Student: Which surface of the target does this binder cover? The target is a 4Fe-4S ferredoxin-type domain-containing protein from Chloroflexota.

Target sequence: MTQKTFFIRAEACTGCEICRLTCSLVKEKAVNPSRARIAVERLVMDGLMLPHVCLNCKNPPCRAACRRHAIVKDEATGWVTINRERCNNCALCVAACPYAAIVTAADGEVLLCDVCGGSPACVEMCPTGAIRFAERDKGVAGPTDTAAVDIFKTE

Starting binder: GLHKYLEEKFYYIAEKYLPILRNYGITSPKEFIIFAFNMVGGEPVKFQEDEFILIVKKENGKYIFKLYDDGEEKLVIESKSFEEAIDKFLKELQ

Co-folded model of the target and the binder:
């Protein structure tokens, strides 16, 4: 089964944040990047910018942490989503995500990327290819291996 | 007056995001509105900061701009031409 996920090339990220603006437009129909399902972290020690987006983990820690059973993983696509009817916005999933990819909005709502149905707008709009959406690659360093120091090896 | 307040709120929103868009050749409030409207693919788009909300939509062949502040509708612009609606909206804010 060849599932797609996000790959981050932090060395290519300029920190422009177009990904956040476009995500809010697509998901919320609003100019409101605080509700984007992607974040950009400044890694001061490394002089890098690092986009954070859900990597659709094989065994999602966020799902394991969710006491409401609101986090669902589709077995065919591998995509992880939130069932809003079950979610009570307790944010246990935010704390459980090792990639800091789950966003808490200003009103306390927990926000998770839904992959835009397979055509992520953040990937389409990224000017440098810092955010990619592709089939999982065996042995190639992915977003789980793109912690600040090690990202240069994926060049 | 009232129009100056609404102008300041809208331009605050525009100036917040135009630097992000500059590298795509989008440098004016008019271009910003067009970009955002195109990104939502024909659905109503919202420009929001706190209690200020501008909704831009197309219904029945007309482009409609509705501006709300603190839940109260402050301005409505309608036109069959999108660019004309934008121009009218920006002029009304002055």
């Amino acid at each position: 089964m060849t599932q797609k996920t996000f790959f981050i090339r932090a060395e290519a990220c300029t920190g422009c944040e177009i990904c956040r603006l476009t995500c809010s437009l697509v998901k919320e129909k609003a100019v409101n990047p605080s509700r984007a399902r992607i974040a950009v972290e400044r890694l001061v020690m490394d002089g890098l910018m690092l986009p954070h987006v859900c990597l659709n983990c094989k065994n999602p820690p966020c799902r394991a942490a969710c006491r409401r059973h609101a986090i669902v993983k589709d077995e065919a696509t591998g995509w992880v989503t939130i069932n809003r009817e079950r979610c009570n916005n307790c944010a246990l999933c935010v704390a459980a995500c090792p990639y800091a990819a789950i966003v808490t909005a200003a009103d306390g709502e927990v926000l998770l990327c839904d992959v835009c149905g397979g055509s992520p707008a953040c990937v389409e709009m990224c000017p440098t290819g810092a955010i990619r959406f592709a089939e999982r690659d065996k042995g190639v360093a992915g977003p789980t291996d793109t912690a600040a120091v090690d990202i240069f090896k994926t060049e | 007056g009232l129009h100056k307040y609404l102008e300041e709120k809208f331009y605050y929103i525009a100036e917040k995001y135009l630097p992000i868009l500059r590298n795509y050749g989008i440098t004016s409030p008019k271009e910003f509105i067009i970009f955002a409207f195109n990104m939502v693919g024909g659905e109503p788009v919202k420009f929001q900061e706190d209690e200020f909300i501008l909704i831009v939509k197309k219904e029945n062949g007309k482009y409609i701009f509705k501006l709300y502040d603190d839940g109260e509708e402050k301005l409505v612009i309608e036109s069959k031409s999108f660019e004309e609606a934008i121009d009218k909206f920006l002029k009304e804010l002055q």

Tutor: It covers a mostly nonpolar patch formed by the target's helical Ile18, Leu21, Thr22, Leu25 and Met125, plus the loop from Lys29 to Asn32. The binder meets these with two helices and a strand. All structures and outcomes here are computed by a prediction model, not measured.

Student: The binder's Ala36, in its second helix, rests against target Leu25. What does A36L do?

Tutor: It is predicted to be strongly deleterious. No reliable pose emerges, so I can only infer that leucine is too bulky here.

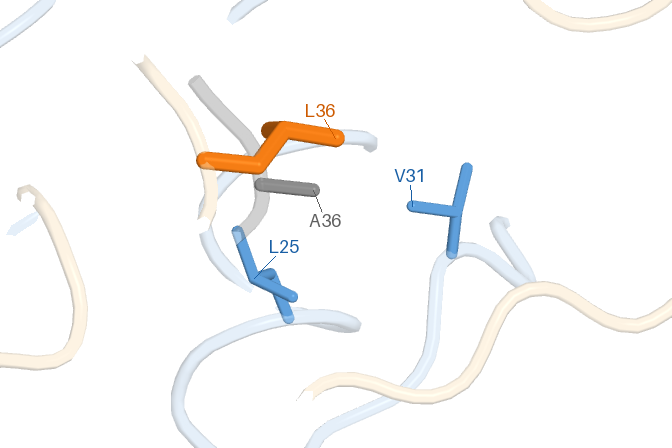
A36L beside target Leu25 and Val31, with the old side chain gray, the new one orange and target residues blue. These views use one predicted model apiece and draw its polar contacts as dashes; only those that persist from model to model count as bonds in the text.

Student: In the binder's strand, Lys46 makes backbone hydrogen bonds with target Lys29 and Val31 and touches Ala30. What about K46P?

Tutor: That scores far below the starting design, again without a trustworthy pose. Proline has no amide hydrogen to donate, so it probably disrupts the backbone pairing.

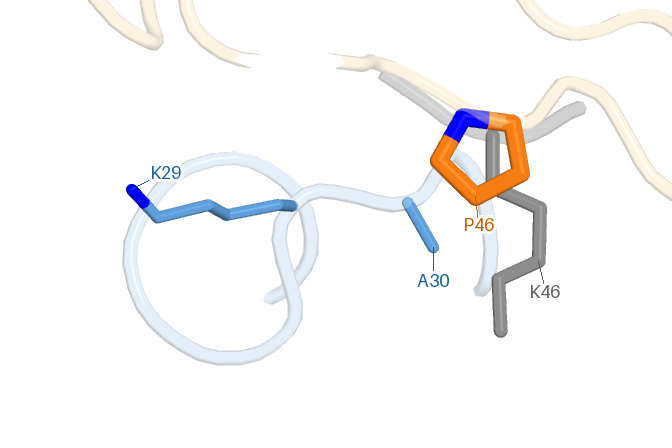
K46P with target Lys29 and Ala30.

Student: Ile20, in the binder's first helix, lies against target Ile18. And I20V?

Tutor: The swap is predicted to be neutral and is not kept. Valine touches target Cys16 and Ile18, and binder Gln48 gains hydrogen bonds to the loop, while some packing is lost elsewhere. These changes may cancel.

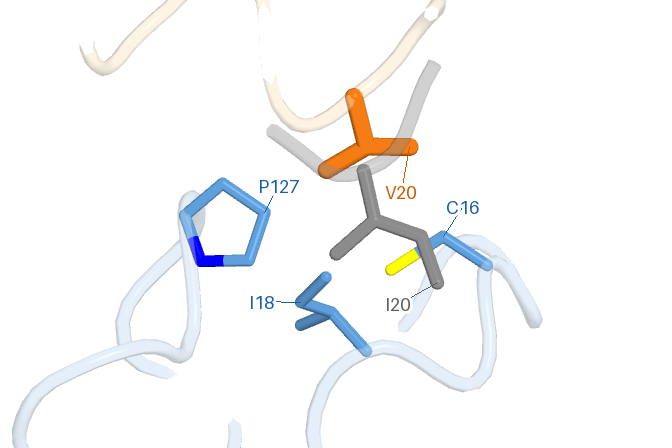
I20V with target Cys16, Ile18 and Pro127, the old binder laid onto the new pose.

Student: The binder's strand residue Val45 only grazes target Leu25 and Lys29. How does V45A fare?

Tutor: It is expected to hurt. Alanine keeps just a faint contact with Lys29. So small a change hardly explains the result, though valine generally suits a strand better.

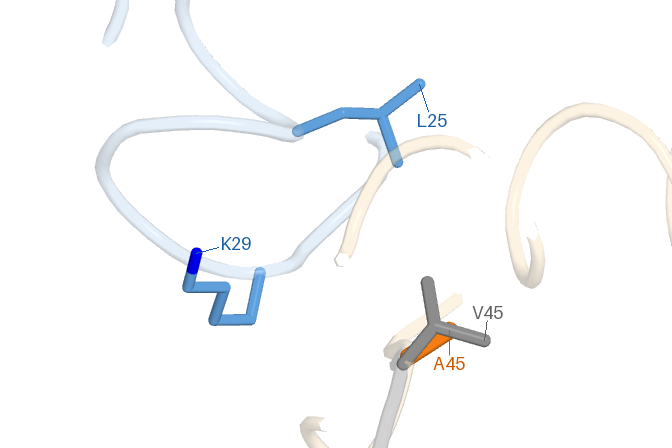
V45A with target Leu25 and Lys29.

Student: Val40, in the binder's second helix, sits against target Leu25 and Lys29. What happens with V40L?

Tutor: It scores far lower, and the model cannot place the binder with confidence. Leucine's longer reach may not fit there.

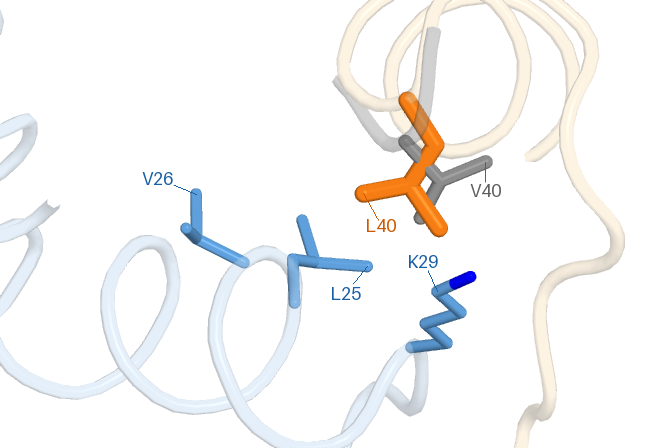
V40L with target Leu25, Val26 and Lys29.

Student: The binder's Leu21, in the first helix, meets the target's own Leu21. What about L21Y?

Tutor: It is predicted to be severely deleterious, with no dependable pose. A large ring with a polar tip may be hard to accommodate in this nonpolar spot.

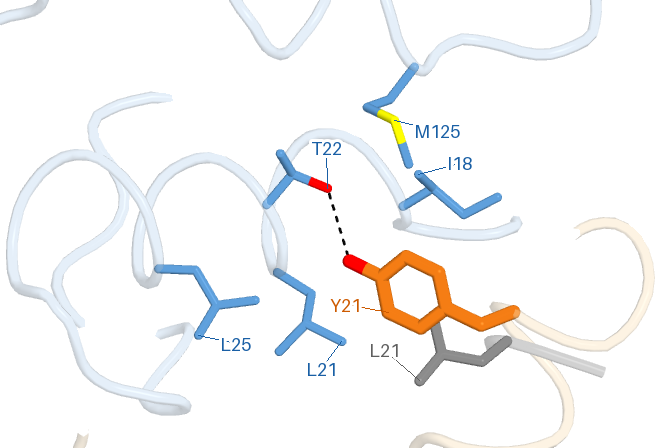
L21Y with target Ile18, Leu21, Thr22, Leu25 and Met125.

Student: Gln48, on the binder's strand, brushes target Val31. What does Q48E do?

Tutor: It is predicted to be beneficial and becomes the working design. Glu48 pairs its backbone with Val31, and both hydrogen-bonds to and lies against target Asn32. Binder Ile20 also reaches target Cys16. Glutamate may secure the strand better, although glutamine makes similar bonds in the neutral I20V trial, so those bonds are not the whole explanation.

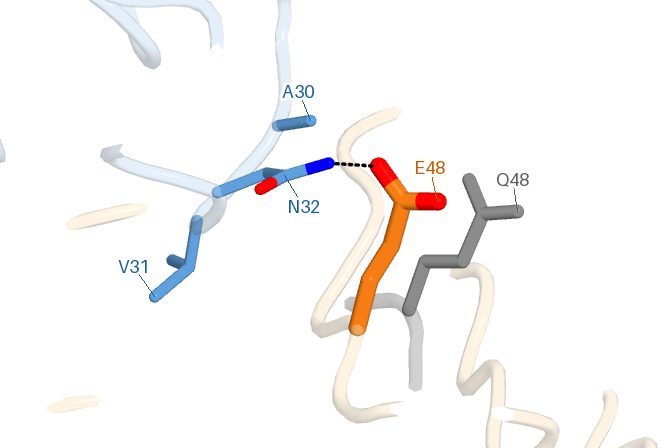
Q48E with target Ala30, Val31 and Asn32.

Student: Binder Val45 now lightly touches target Leu25, Lys29 and Ala30. And V45I?

Tutor: It scores below the working design, even though isoleucine makes firmer contact with Lys29. With both a smaller and a larger side chain losing, valine's size seems to suit the position.

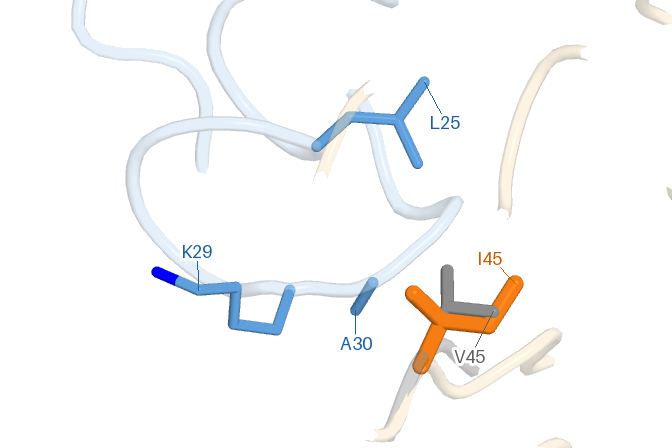
V45I with target Leu25, Lys29 and Ala30.

Student: Tyr17, in the binder's first helix, covers target Leu21, Val31 and Pro33. How about Y17L?

Tutor: That is expected to hurt. Leucine only skims those residues, and binder Ala36 loses target Leu25. The broad ring probably spans a surface that leucine cannot.

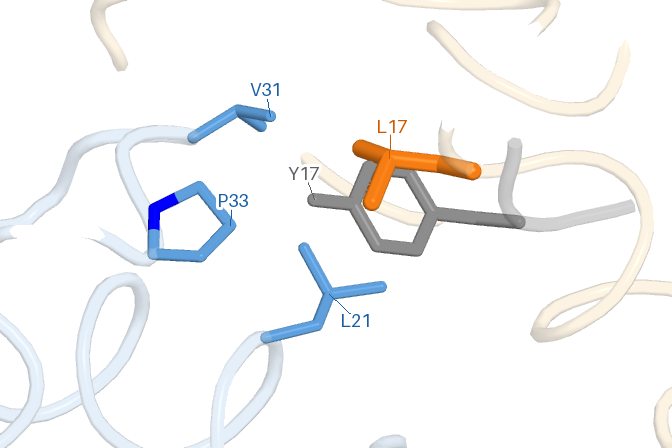
Y17L with target Leu21, Val31 and Pro33.

Student: The binder's strand residue Phe47 leans on target Val31. What comes of F47L?

Tutor: It is predicted to be deleterious. Leucine still meets Val31, but Glu48 loses its backbone bond there, and binder Ile20 and Ala36 lose contacts too. The ring may help hold the strand and helices in position.

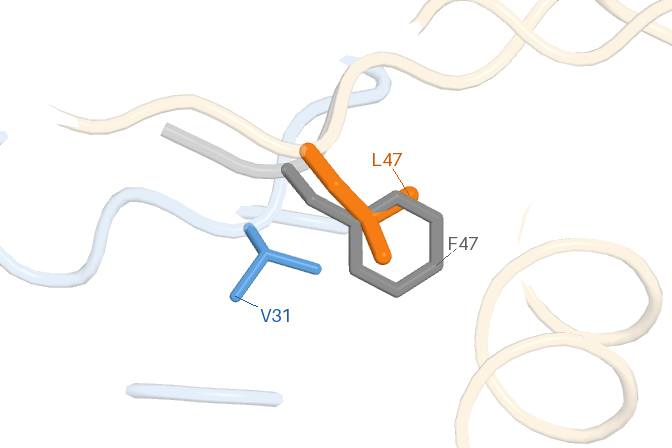
F47L with target Val31.

Student: Pro44, in a binder loop, makes only glancing contact with target Lys29. And P44V?

Tutor: It scores about level, so proline stays. Valine's contact is just as faint, suggesting that this position contributes little.

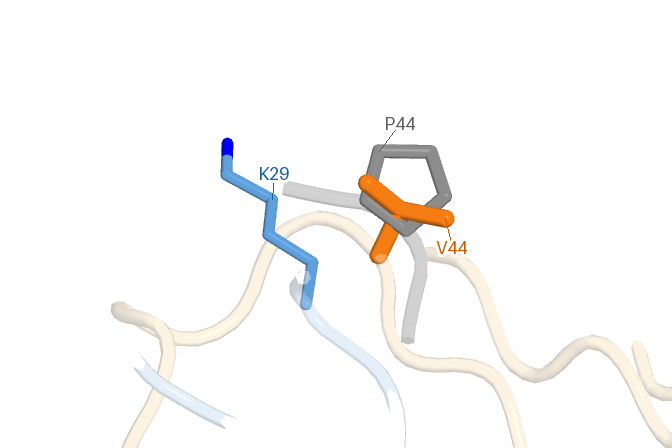
P44V with target Lys29.

Student: Binder Ile20 currently touches target Cys16 and Ile18. What does I20S do?

Tutor: It scores above the working design and is carried forward with Q48E. Serine keeps the contact with Ile18 but not Cys16, and binder Tyr17 loses target Pro33. The contacts don't explain the gain, though less bulk might let the helix settle better.

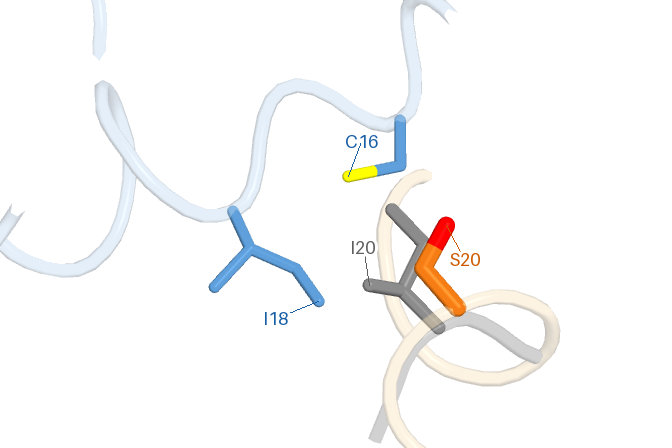
I20S with target Cys16 and Ile18.

Student: So binder Ser20 sits against target Ile18. What about S20G?

Tutor: It is expected to help, and glycine enters the working design. Gly20 hardly reaches Cys16 or Ile18, but binder Tyr17, Asn23 and Phe35 gain contacts with target Val31, Pro127 and Leu21, respectively. Valine's modest trim is neutral while serine and glycine each improve matters, so clearing space here probably lets other residues approach.

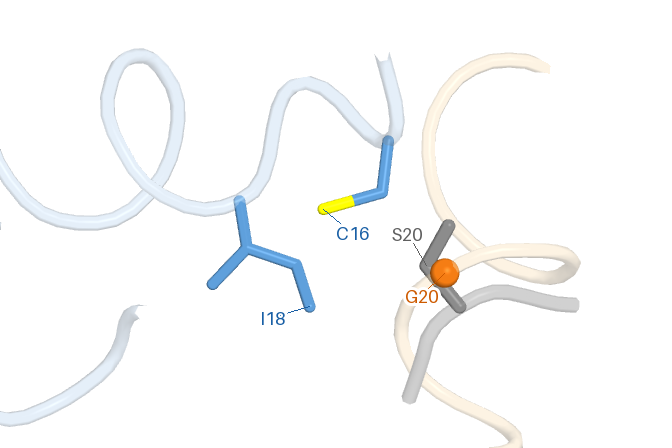
S20G with target Cys16 and Ile18.

Student: Binder Val40 still lies against target Leu25 and Lys29. How does V40D fare?

Tutor: It is predicted to be strongly deleterious. Aspartate forms a salt bridge with Lys29 but gives up the packing on Leu25, and binder Asn23 loses target Pro127. Together with V40L, this suggests the site needs a side chain both compact and nonpolar.

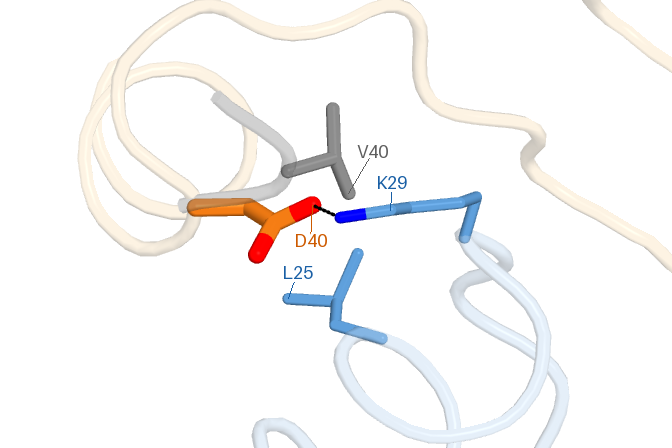
V40D with target Leu25 and Lys29.

Student: Binder Ala36 still touches target Leu25. What does A36L do in the present working design?

Tutor: It scores far below it. This time there is a pose, with leucine against target Leu21, Leu25 and Val31. Binder Lys16 gains a salt bridge with target Glu17, but binder Tyr17 loses Val31, and binder Leu21 and Phe32 both lose target Leu21. The added bulk seems to push its neighbors off the patch.

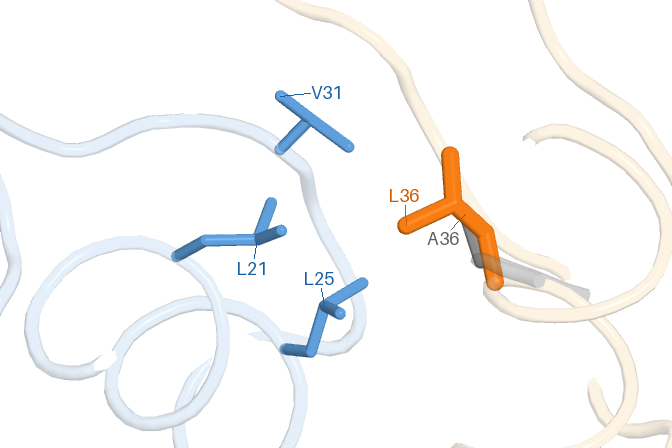
A36L with target Leu21, Leu25 and Val31.

Student: The binder's Leu21 now contacts target Ile18 and Leu21. And L21Y on this background?

Tutor: It is expected to hurt badly. Tyrosine keeps those contacts and hydrogen-bonds to target Thr22, while binder Glu43 forms a salt bridge with target Lys29. However, binder Tyr17 trades target Val31 for Pro33, and Asn23 loses target Pro127. The ring probably shifts the helix, at a cost the polar bonds don't repay.

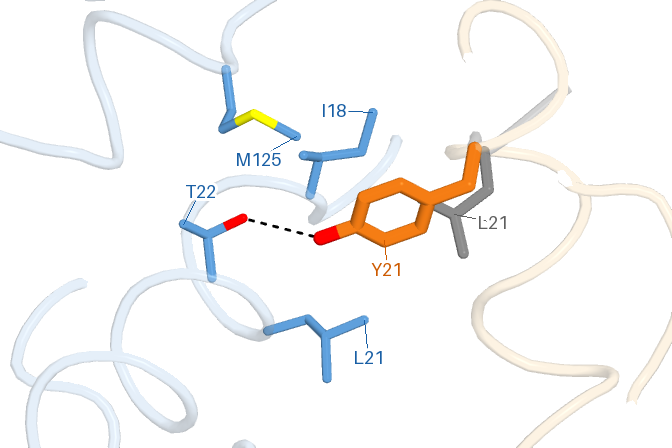
L21Y with target Ile18, Leu21, Thr22 and Met125.

Student: Asn23, in the binder's first helix, rests on target Pro127. What about N23Q?

Tutor: It is predicted to be neutral, so asparagine remains. Glutamine touches Pro127 too, and its extra length apparently adds nothing.

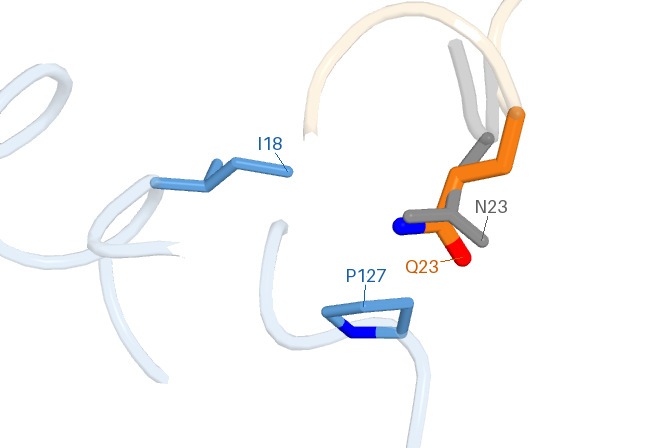
N23Q with target Ile18 and Pro127.

Student: Which design comes out best overall?

Tutor: The one carrying I20G/Q48E. It scores far above the start, and its interface is predicted with confidence.

Final binder: GLHKYLEEKFYYIAEKYLPGLRNYGITSPKEFIIFAFNMVGGEPVKFEEDEFILIVKKENGKYIFKLYDDGEEKLVIESKSFEEAIDKFLKELQ

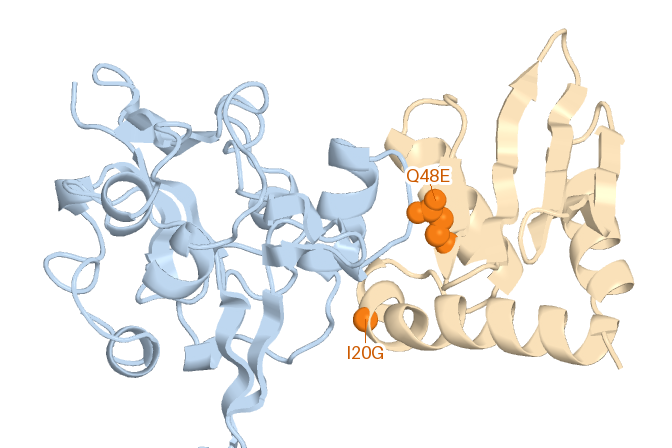
The whole final complex, with the target pale blue, the binder pale orange and the positions that differ from the start as orange spheres.

Student: What does this target want from a binder?

Tutor: The predictions favor a closely fitting nonpolar face with a strand alongside. On the binder's helices, they favor tyrosine at 17 over target Leu21 and Val31, leucine at 21 against target Ile18 and Leu21, and glycine at 20. Facing target Leu25, they favor alanine at 36 and valine at 40. Binder Tyr24, Phe32, Phe35 and Met39 also cover the patch, with Tyr24 hydrogen-bonding to the backbone of target Met125, but no trial tests them.

Along the binder's strand, they favor valine at 45, a backbone at 46 free to pair with target Lys29 and Val31, phenylalanine at 47, and glutamate at 48 beside target Asn32. Binder positions 23 and 44 tolerate the swaps tried. The predictions count against proline at 46, extra bulk at 21, 36 or 40, replacing the rings at 17 or 47 with leucine, and giving up nonpolar packing for a salt bridge.